The starting design is a 78-residue minibinder that lays the side chains of four strands against an SHSP domain-containing protein from Hadarchaeum.

Target: MVKLPMVAPEICAHYHSGQRYEIHVKLPMVKKENIELSFSKKGFCIKAPRDDVVFATCYKLELPVDTNRIKTKYYDVEGLLEIIAPLLKPVKTKRIPIE

Starting design: MRKLTKKEARKILKEIAKQEKLDLDVDEYDVEIPGQQQMPNFTIYHFALTKGNIDMDIFVLLEDGELDLMAIFVEVNN

Predicted complex (target, then binder):
Amino acid sequence: MVKLPMVAPEICAHYHSGQRYEIHVKLPMVKKENIELSFSKKGFCIKAPRDDVVFATCYKLELPVDTNRIKTKYYDVEGLLEIIAPLLKPVKTKRIPIE
Amino acid sequence: MRKLTKKEARKILKEIAKQEKLDLDVDEYDVEIPGQQQMPNFTIYHFALTKGNIDMDIFVLLEDGELDLMAIFVEVNN
Repeated sequence: MVKLPMVAPEICAHYHSGQRYEIHVKLPMVKKENIELSFSKKGFCIKAPRDDVVFATCYKLELPVDTNRIKTKYYDVEGLLEIIAPLLKPVKTKRIPIE
Repeated sequence: MRKLTKKEARKILKEIAKQEKLDLDVDEYDVEIPGQQQMPNFTIYHFALTKGNIDMDIFVLLEDGELDLMAIFVEVNN
């Protein structure tokens, strides 16, 4: 059995001020049903085989996320996986007046 | 920057199996280390375990001296 090379996909993560991460993973030519996504409070790992390579990596998030509220969407024409990961404990802020 | 030996990899995998109460006998598998992500404040190890037609990819986070299991991906071939 010949094993395909593993390649790290391009990942962009955007943090929305105290509330959630929005994460984009580029998986060109990957079929949705072949994507394996594993989330923990500290980040995620992905494995997505394609005919010639296996995309695989993990990405550490600085703030813990609520794994029960993760939402995903795959745009198969673009090969783009969108992940919305709310923070486990959203940050609350308080306006402090300057005197 | 130090590369992990296979002996060290097996030790980490046994510790993770105990910590997470996994039904995993590491000694039954061939263990390879395809890579790691070495960052200033953490390391993510990638272990490839093979036994017969079973392939596993196990990812382990080391941060602040603590090991955390990030993922196990299992493939059964044939």

At the centre, the binder's Ile44, Phe59, Met70, Ala71 and Phe73 cover a patch around the target's Cys45 and Cys58. Acidic binder residues meet target lysines along the rim. All structures and effects described here are computed by a model and remain unverified by experiment.

Each trial makes replacements in the template, the best design so far, and is compared with it.

The binder's Gln37 hydrogen bonds to the target's Thr57 and Cys58 backbone. Leu61 touches target Lys42 and Lys60, and Phe73 spans target Glu36, Ser38, Cys45, Ile46 and Lys47. Which way does binding move with Gln37 to Asn, Leu61 to Arg and Phe73 to Tyr?

Prediction: Sharply downward. The model cannot place the binder reliably, so no contacts explain the result, and no single replacement can be blamed.

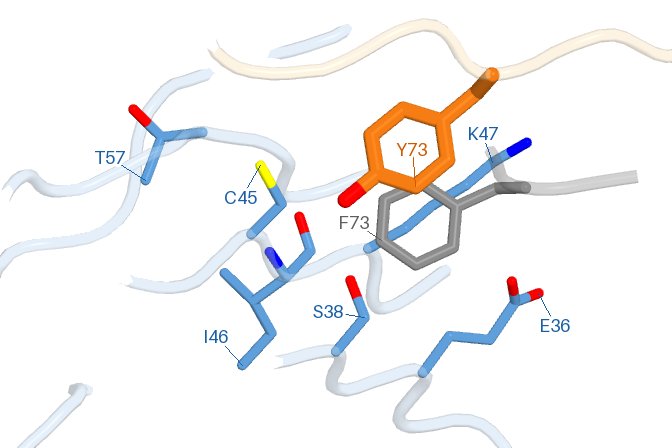
Phe73 to Tyr near target Glu36, Ser38, Cys45, Ile46, Lys47 and Thr57, with the old side chain gray, the new orange and target residues blue. Here and below, any dashes link polar atoms that lie close in one sampled model; the description keeps to bonds found in a majority of the models.

The binder's Glu63 forms salt bridges with target Lys42 and Lys60, while Phe73 covers the patch around target Cys45. Do Glu63 to Phe and Phe73 to Met improve binding?

Prediction: No, it is much worse, with no dependable placement. Losing either the charge pairing or the flat ring could be responsible.

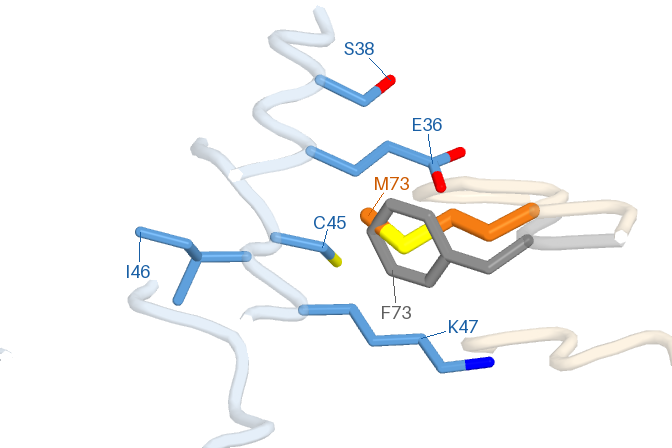
Phe73 to Met beside target Glu36, Ser38, Cys45, Ile46 and Lys47.

What does Gln37 to Ala do to engagement, given the binder glutamine's hydrogen bonds to target Thr57 and Cys58?

Prediction: Probably weaker engagement. Alanine makes no lasting contact. A methyl group has neither the reach nor the polar atoms for those bonds, which likely explains the loss.

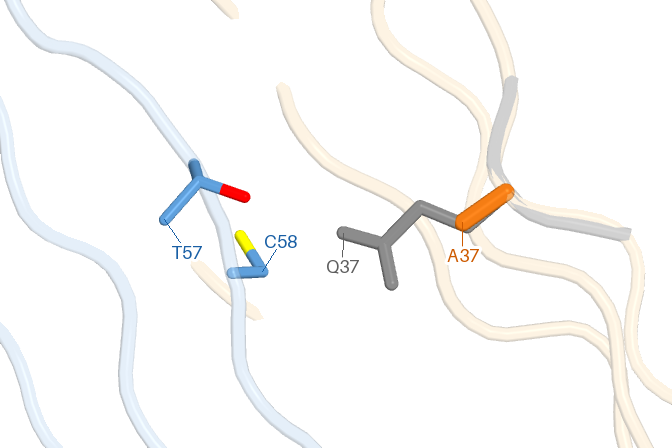
Gln37 to Ala beside target Thr57 and Cys58.

Is binding worse with Glu63 to Arg, at the binder position paired with target Lys42 and Lys60?

Prediction: Yes, far worse, and the binder's placement becomes uncertain. A positive charge facing these lysines probably turns attraction into repulsion.

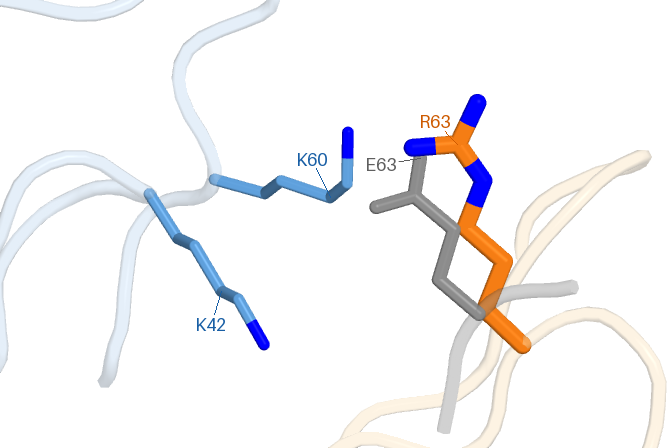
Glu63 to Arg beside target Lys42 and Lys60.

The binder's Phe42 rests against target Lys60, Asp55 pairs with target Lys3, and Glu63 with target Lys42 and Lys60. Where does binding go with Phe42 to Trp, Asp55 to Asn and Glu63 to Arg?

Prediction: Steeply downward, again without a trustworthy arrangement. Arg63 does this much harm alone, so we learn little about its companions.

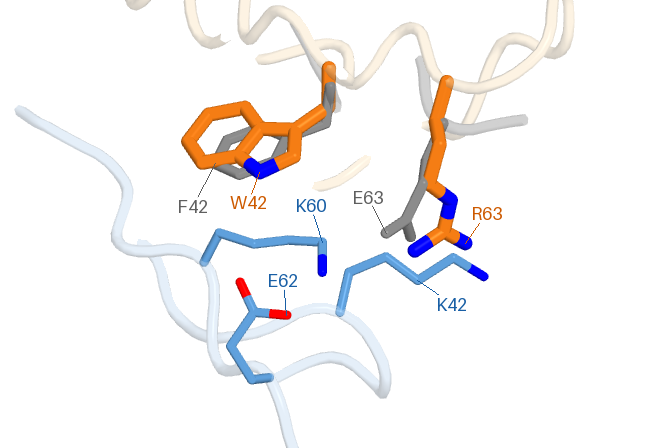
Glu63 to Arg and Phe42 to Trp near target Lys42, Lys60 and Glu62.

The binder's Gln37 bonds to target Thr57 and Cys58, and Phe73 stretches across the target from Glu36 to Lys47. Do Gln37 to Lys and Phe73 to Tyr help?

Prediction: No, binding is worse. Lys37 only grazes target Tyr59, and Tyr73 keeps just target Glu36 and Lys47. The binder's Asp57 swaps target Lys47 for Lys3, and its Phe59 leaves target Cys45. Either replacement could be unsettling the interface.

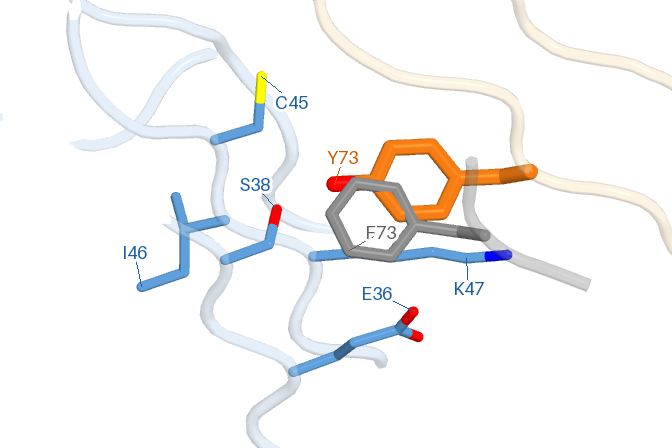
Phe73 to Tyr beside target Glu36, Ser38, Cys45, Ile46 and Lys47.

What follows from Phe73 to Leu alone, where the binder's ring touches target Glu36, Ser38, Cys45, Ile46 and Lys47?

Prediction: Probably much weaker engagement. Leucine reaches only target Glu36. Being hydrophobic is apparently not enough here, as a short, branched side chain cannot cover what a flat ring does.

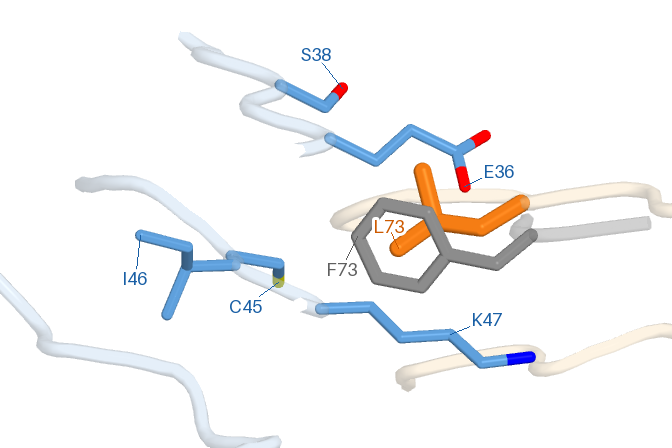
Phe73 to Leu beside target Glu36, Ser38, Cys45, Ile46 and Lys47.

The binder's Phe42 lies against target Lys60. Is the Phe42 to Tyr variant a worse binder?

Prediction: No, it is better, and it becomes the template. Tyrosine keeps the same contact, so the contacts do not explain the gain. Either ring can lie along the greasy stem of a lysine.

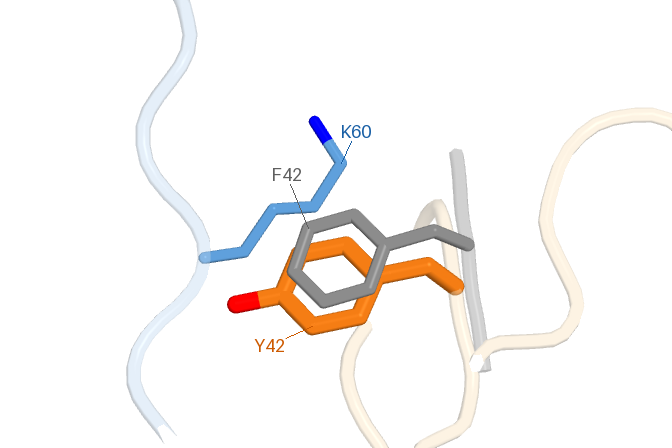
Phe42 to Tyr beside target Lys60.

In this template the binder's Glu75 just brushes target Lys47, and Phe73 still covers the patch around target Cys45. How does binding shift with Phe73 to Tyr and Glu75 to Gln?

Prediction: Far downward. Tyr73 hydrogen bonds to the target's Ile46 backbone and touches Lys47 but gives up the rest of the patch, while Gln75 stays marginal. As in the last Tyr73 variant, binder Asp57 loses target Lys47 and binder Phe59 loses target Cys45. That repetition casts suspicion on the hydroxyl, though Tyr73 is not tested alone.

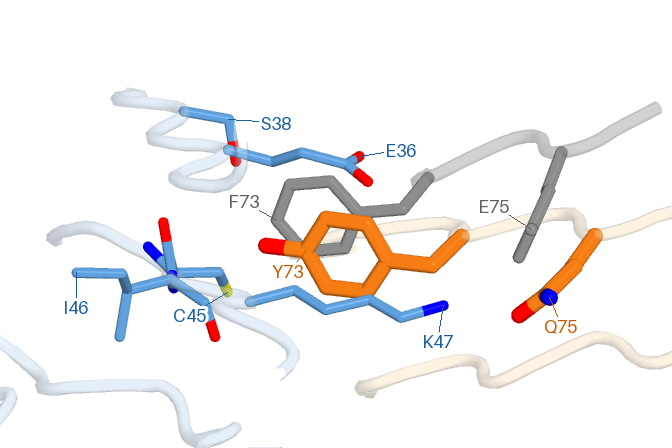
Phe73 to Tyr and Glu75 to Gln near target Glu36, Ser38, Cys45, Ile46 and Lys47.

The binder's Phe59 sits on target Cys45 and Cys58, and Leu61 on target Lys42 and Lys60. Do Phe59 to Tyr and Leu61 to Ile make a better binder?

Prediction: Yes, binding goes up, and both join the template. Each keeps its partners, and binder Asp68 gains contact with target Lys41. Isoleucine's branched shape suits strands and may steady this one, but the credit cannot be divided.

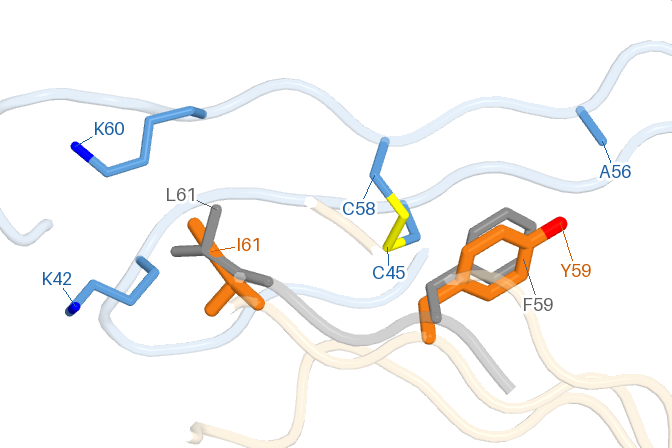
Phe59 to Tyr and Leu61 to Ile near target Lys42, Cys45, Ala56, Cys58 and Lys60.

The binder's Glu32, in a loop, and Gly35, in the first strand, have no lasting target contact, while His46 touches target Met6. What comes of Glu32 to Asp, Gly35 to Ala and His46 to Phe?

Prediction: Probably stronger engagement, and all are carried forward. Asp32 pairs with target Lys3, Ala35 meets target Met6, and Phe46 covers target Met6, Ala56 and Thr57. Binder Gln37 moves its backbone bond from target Cys58 to Ala56, and binder Tyr42 now bonds to the Cys58 backbone. Binder Ile61 and Glu63 let go of target Lys42. Fuller nonpolar cover around the methionine plausibly drives the gain.

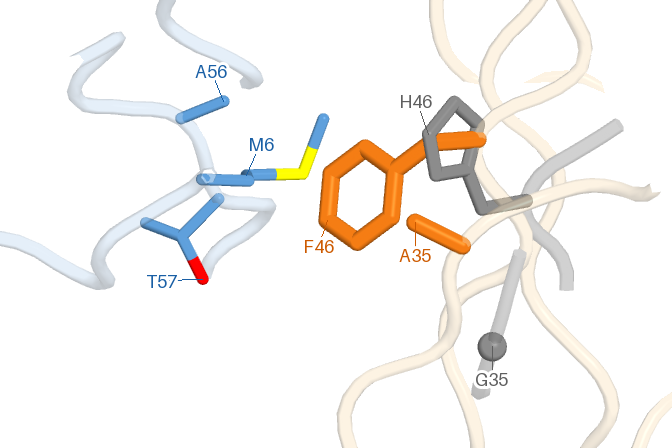
His46 to Phe and Gly35 to Ala near target Met6, Ala56 and Thr57.

The binder's Ile44 touches target Thr57 and Cys58, whereas Leu62 makes no regular target contact. Is binding worse with Ile44 to Phe and Leu62 to Asp?

Prediction: No, it is about equivalent, and the template stays. Phe44 touches target Cys58, Tyr59 and Lys60, while Asp62 finds no partner. Binder Glu63 regains target Lys42, but binder Ala35 loses target Met6 and Gln37 loses its bond to target Ala56. Gains and losses may cancel.

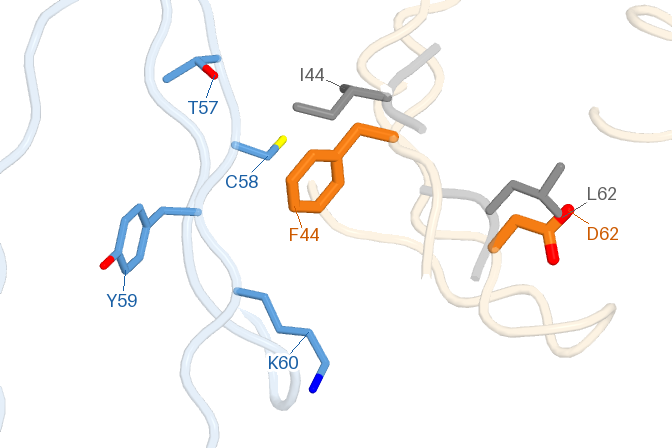
Ile44 to Phe and Leu62 to Asp, with target Thr57, Cys58, Tyr59 and Lys60.

Which way does binding go with only Leu62 to Asp, at that binder position with no regular target partner?

Prediction: Downward. Asp62 still has no partner, yet the binder's Ile44, Tyr59 and Glu63 lose close contact with target Thr57, Lys47 and Lys60, respectively. Aspartate is a poor strand former and may disturb the binder's sheet. If so, Phe44 may have offset that cost in the previous trial.

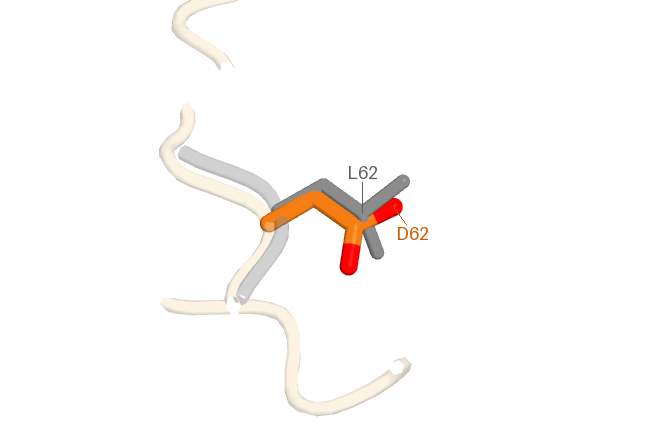
Leu62 to Asp, with no target residue close enough to draw.

The binder's Asp32 forms a salt bridge with target Lys3. Does Asp32 to Gly improve binding?

Prediction: No, it stays about the same, and Asp32 is retained. The bridge disappears, so it probably contributes little, as is common for charge pairs on flexible loops.

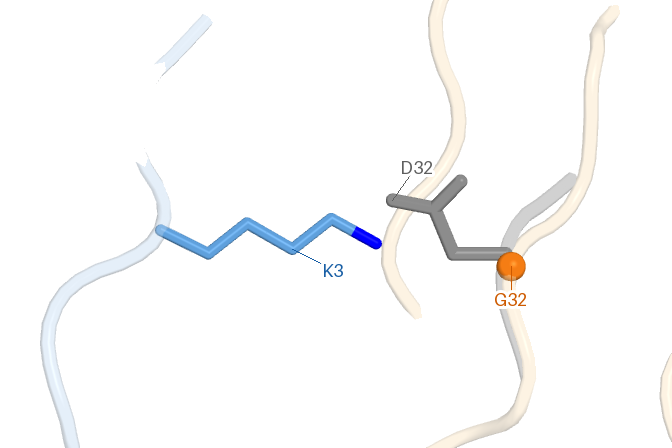
Asp32 to Gly beside target Lys3.

The binder's Tyr42 now rests on target Lys60 and hydrogen bonds to the backbone of target Cys58 and Lys60. What is the consequence of Tyr42 to Phe?

Prediction: Probably no change in engagement, and Tyr42 stays. Phenylalanine loses the hydrogen bonds but still lies against target Lys60. Despite tyrosine's earlier advantage, the ring seems sufficient in this template.

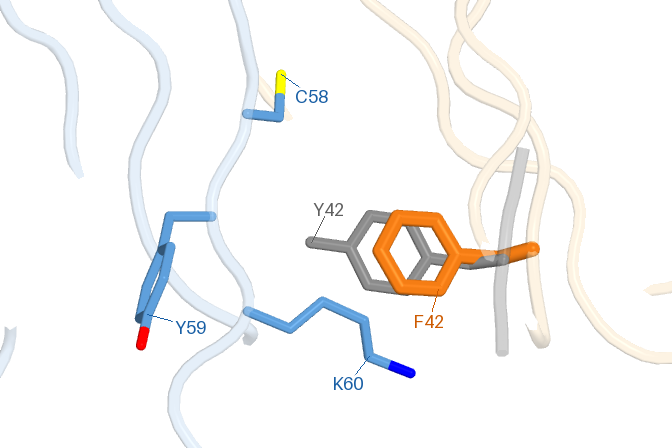
Tyr42 to Phe beside target Cys58, Tyr59 and Lys60.

The binder's Gln37 hydrogen bonds to target Thr57 and the Ala56 backbone. Is the Gln37 to Glu variant worse?

Prediction: Yes, it is worse. Glutamate keeps the bond to target Thr57 but loses Ala56, and binder Tyr42 loses its bond to target Cys58. The likely reason is that glutamine's amide can donate a hydrogen bond to a backbone carbonyl, which a charged carboxylate cannot.

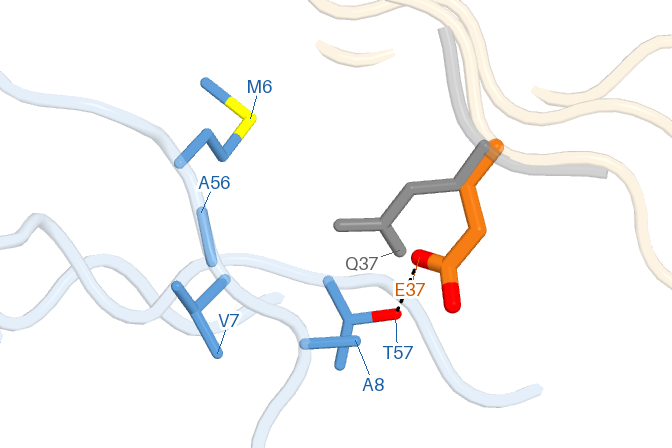
Gln37 to Glu near target Met6, Val7, Ala8, Ala56 and Thr57.

The binder's Phe46 covers target Met6, Ala56 and Thr57, Ile61 touches target Lys60, and Asn77 has no settled partner. Where does binding go with Phe46 to His, Ile61 to Met and Asn77 to Lys?

Prediction: Downward. His46 keeps only target Met6, although Met61 adds target Lys42 and Lys77 reaches target Met1. Binder Ala35 loses target Met6, Asp32 loses target Lys3, and Gln37 returns from target Ala56 to Cys58. Much of the arrangement that arrived with Phe46 leaves with it, which suggests, without isolating it, that this ring matters.

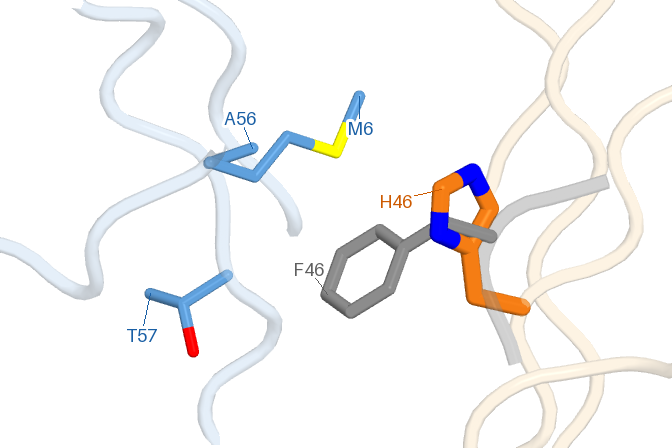
Phe46 to His beside target Met6, Ala56 and Thr57.

The best design overall carries Glu32 to Asp, Gly35 to Ala, Phe42 to Tyr, His46 to Phe, Phe59 to Tyr and Leu61 to Ile. It is predicted to bind far better than the start, with a confidently modelled interface.

Final design: MRKLTKKEARKILKEIAKQEKLDLDVDEYDVDIPAQQQMPNYTIYFFALTKGNIDMDIYVILEDGELDLMAIFVEVNN

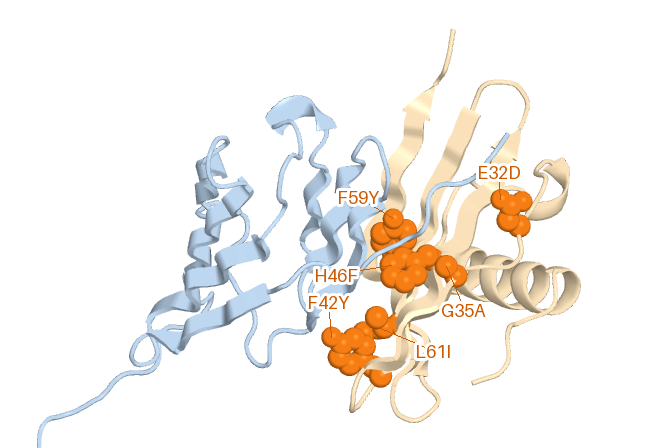
The final complex, with the target pale blue, the binder pale orange and side chains that differ from the start as orange spheres.

For this target, the predictions favor a largely nonpolar centre over its Cys45 and Cys58, supplied by the binder's Ile44, Tyr59, Met70, Ala71 and Phe73. Binder position 73 does best with phenylalanine, since leucine alone is very costly and every variant with tyrosine or methionine falls behind. Binder position 37 favors glutamine, whose amide bonds to both the target's Thr57 and nearby backbone.

Around that centre, the predictions favor phenylalanine or tyrosine at binder position 42, against target Lys60, and Phe46 with Ala35 over target Met6, though those two are only tested in groups. The lysine-rich rim suits acidic partners, with binder Glu63 at target Lys60, Asp57 at target Lys47 and Asp68 at target Lys42. Only Glu63 among these is probed directly, and the loop bridge to target Lys3 looks optional.

The changes to avoid in the binder are a positive charge at 63, a shortened or charged side chain at 37, and loss of the ring at 73. Aspartate at 62 is also disfavored, even though that position makes no lasting contact with the target.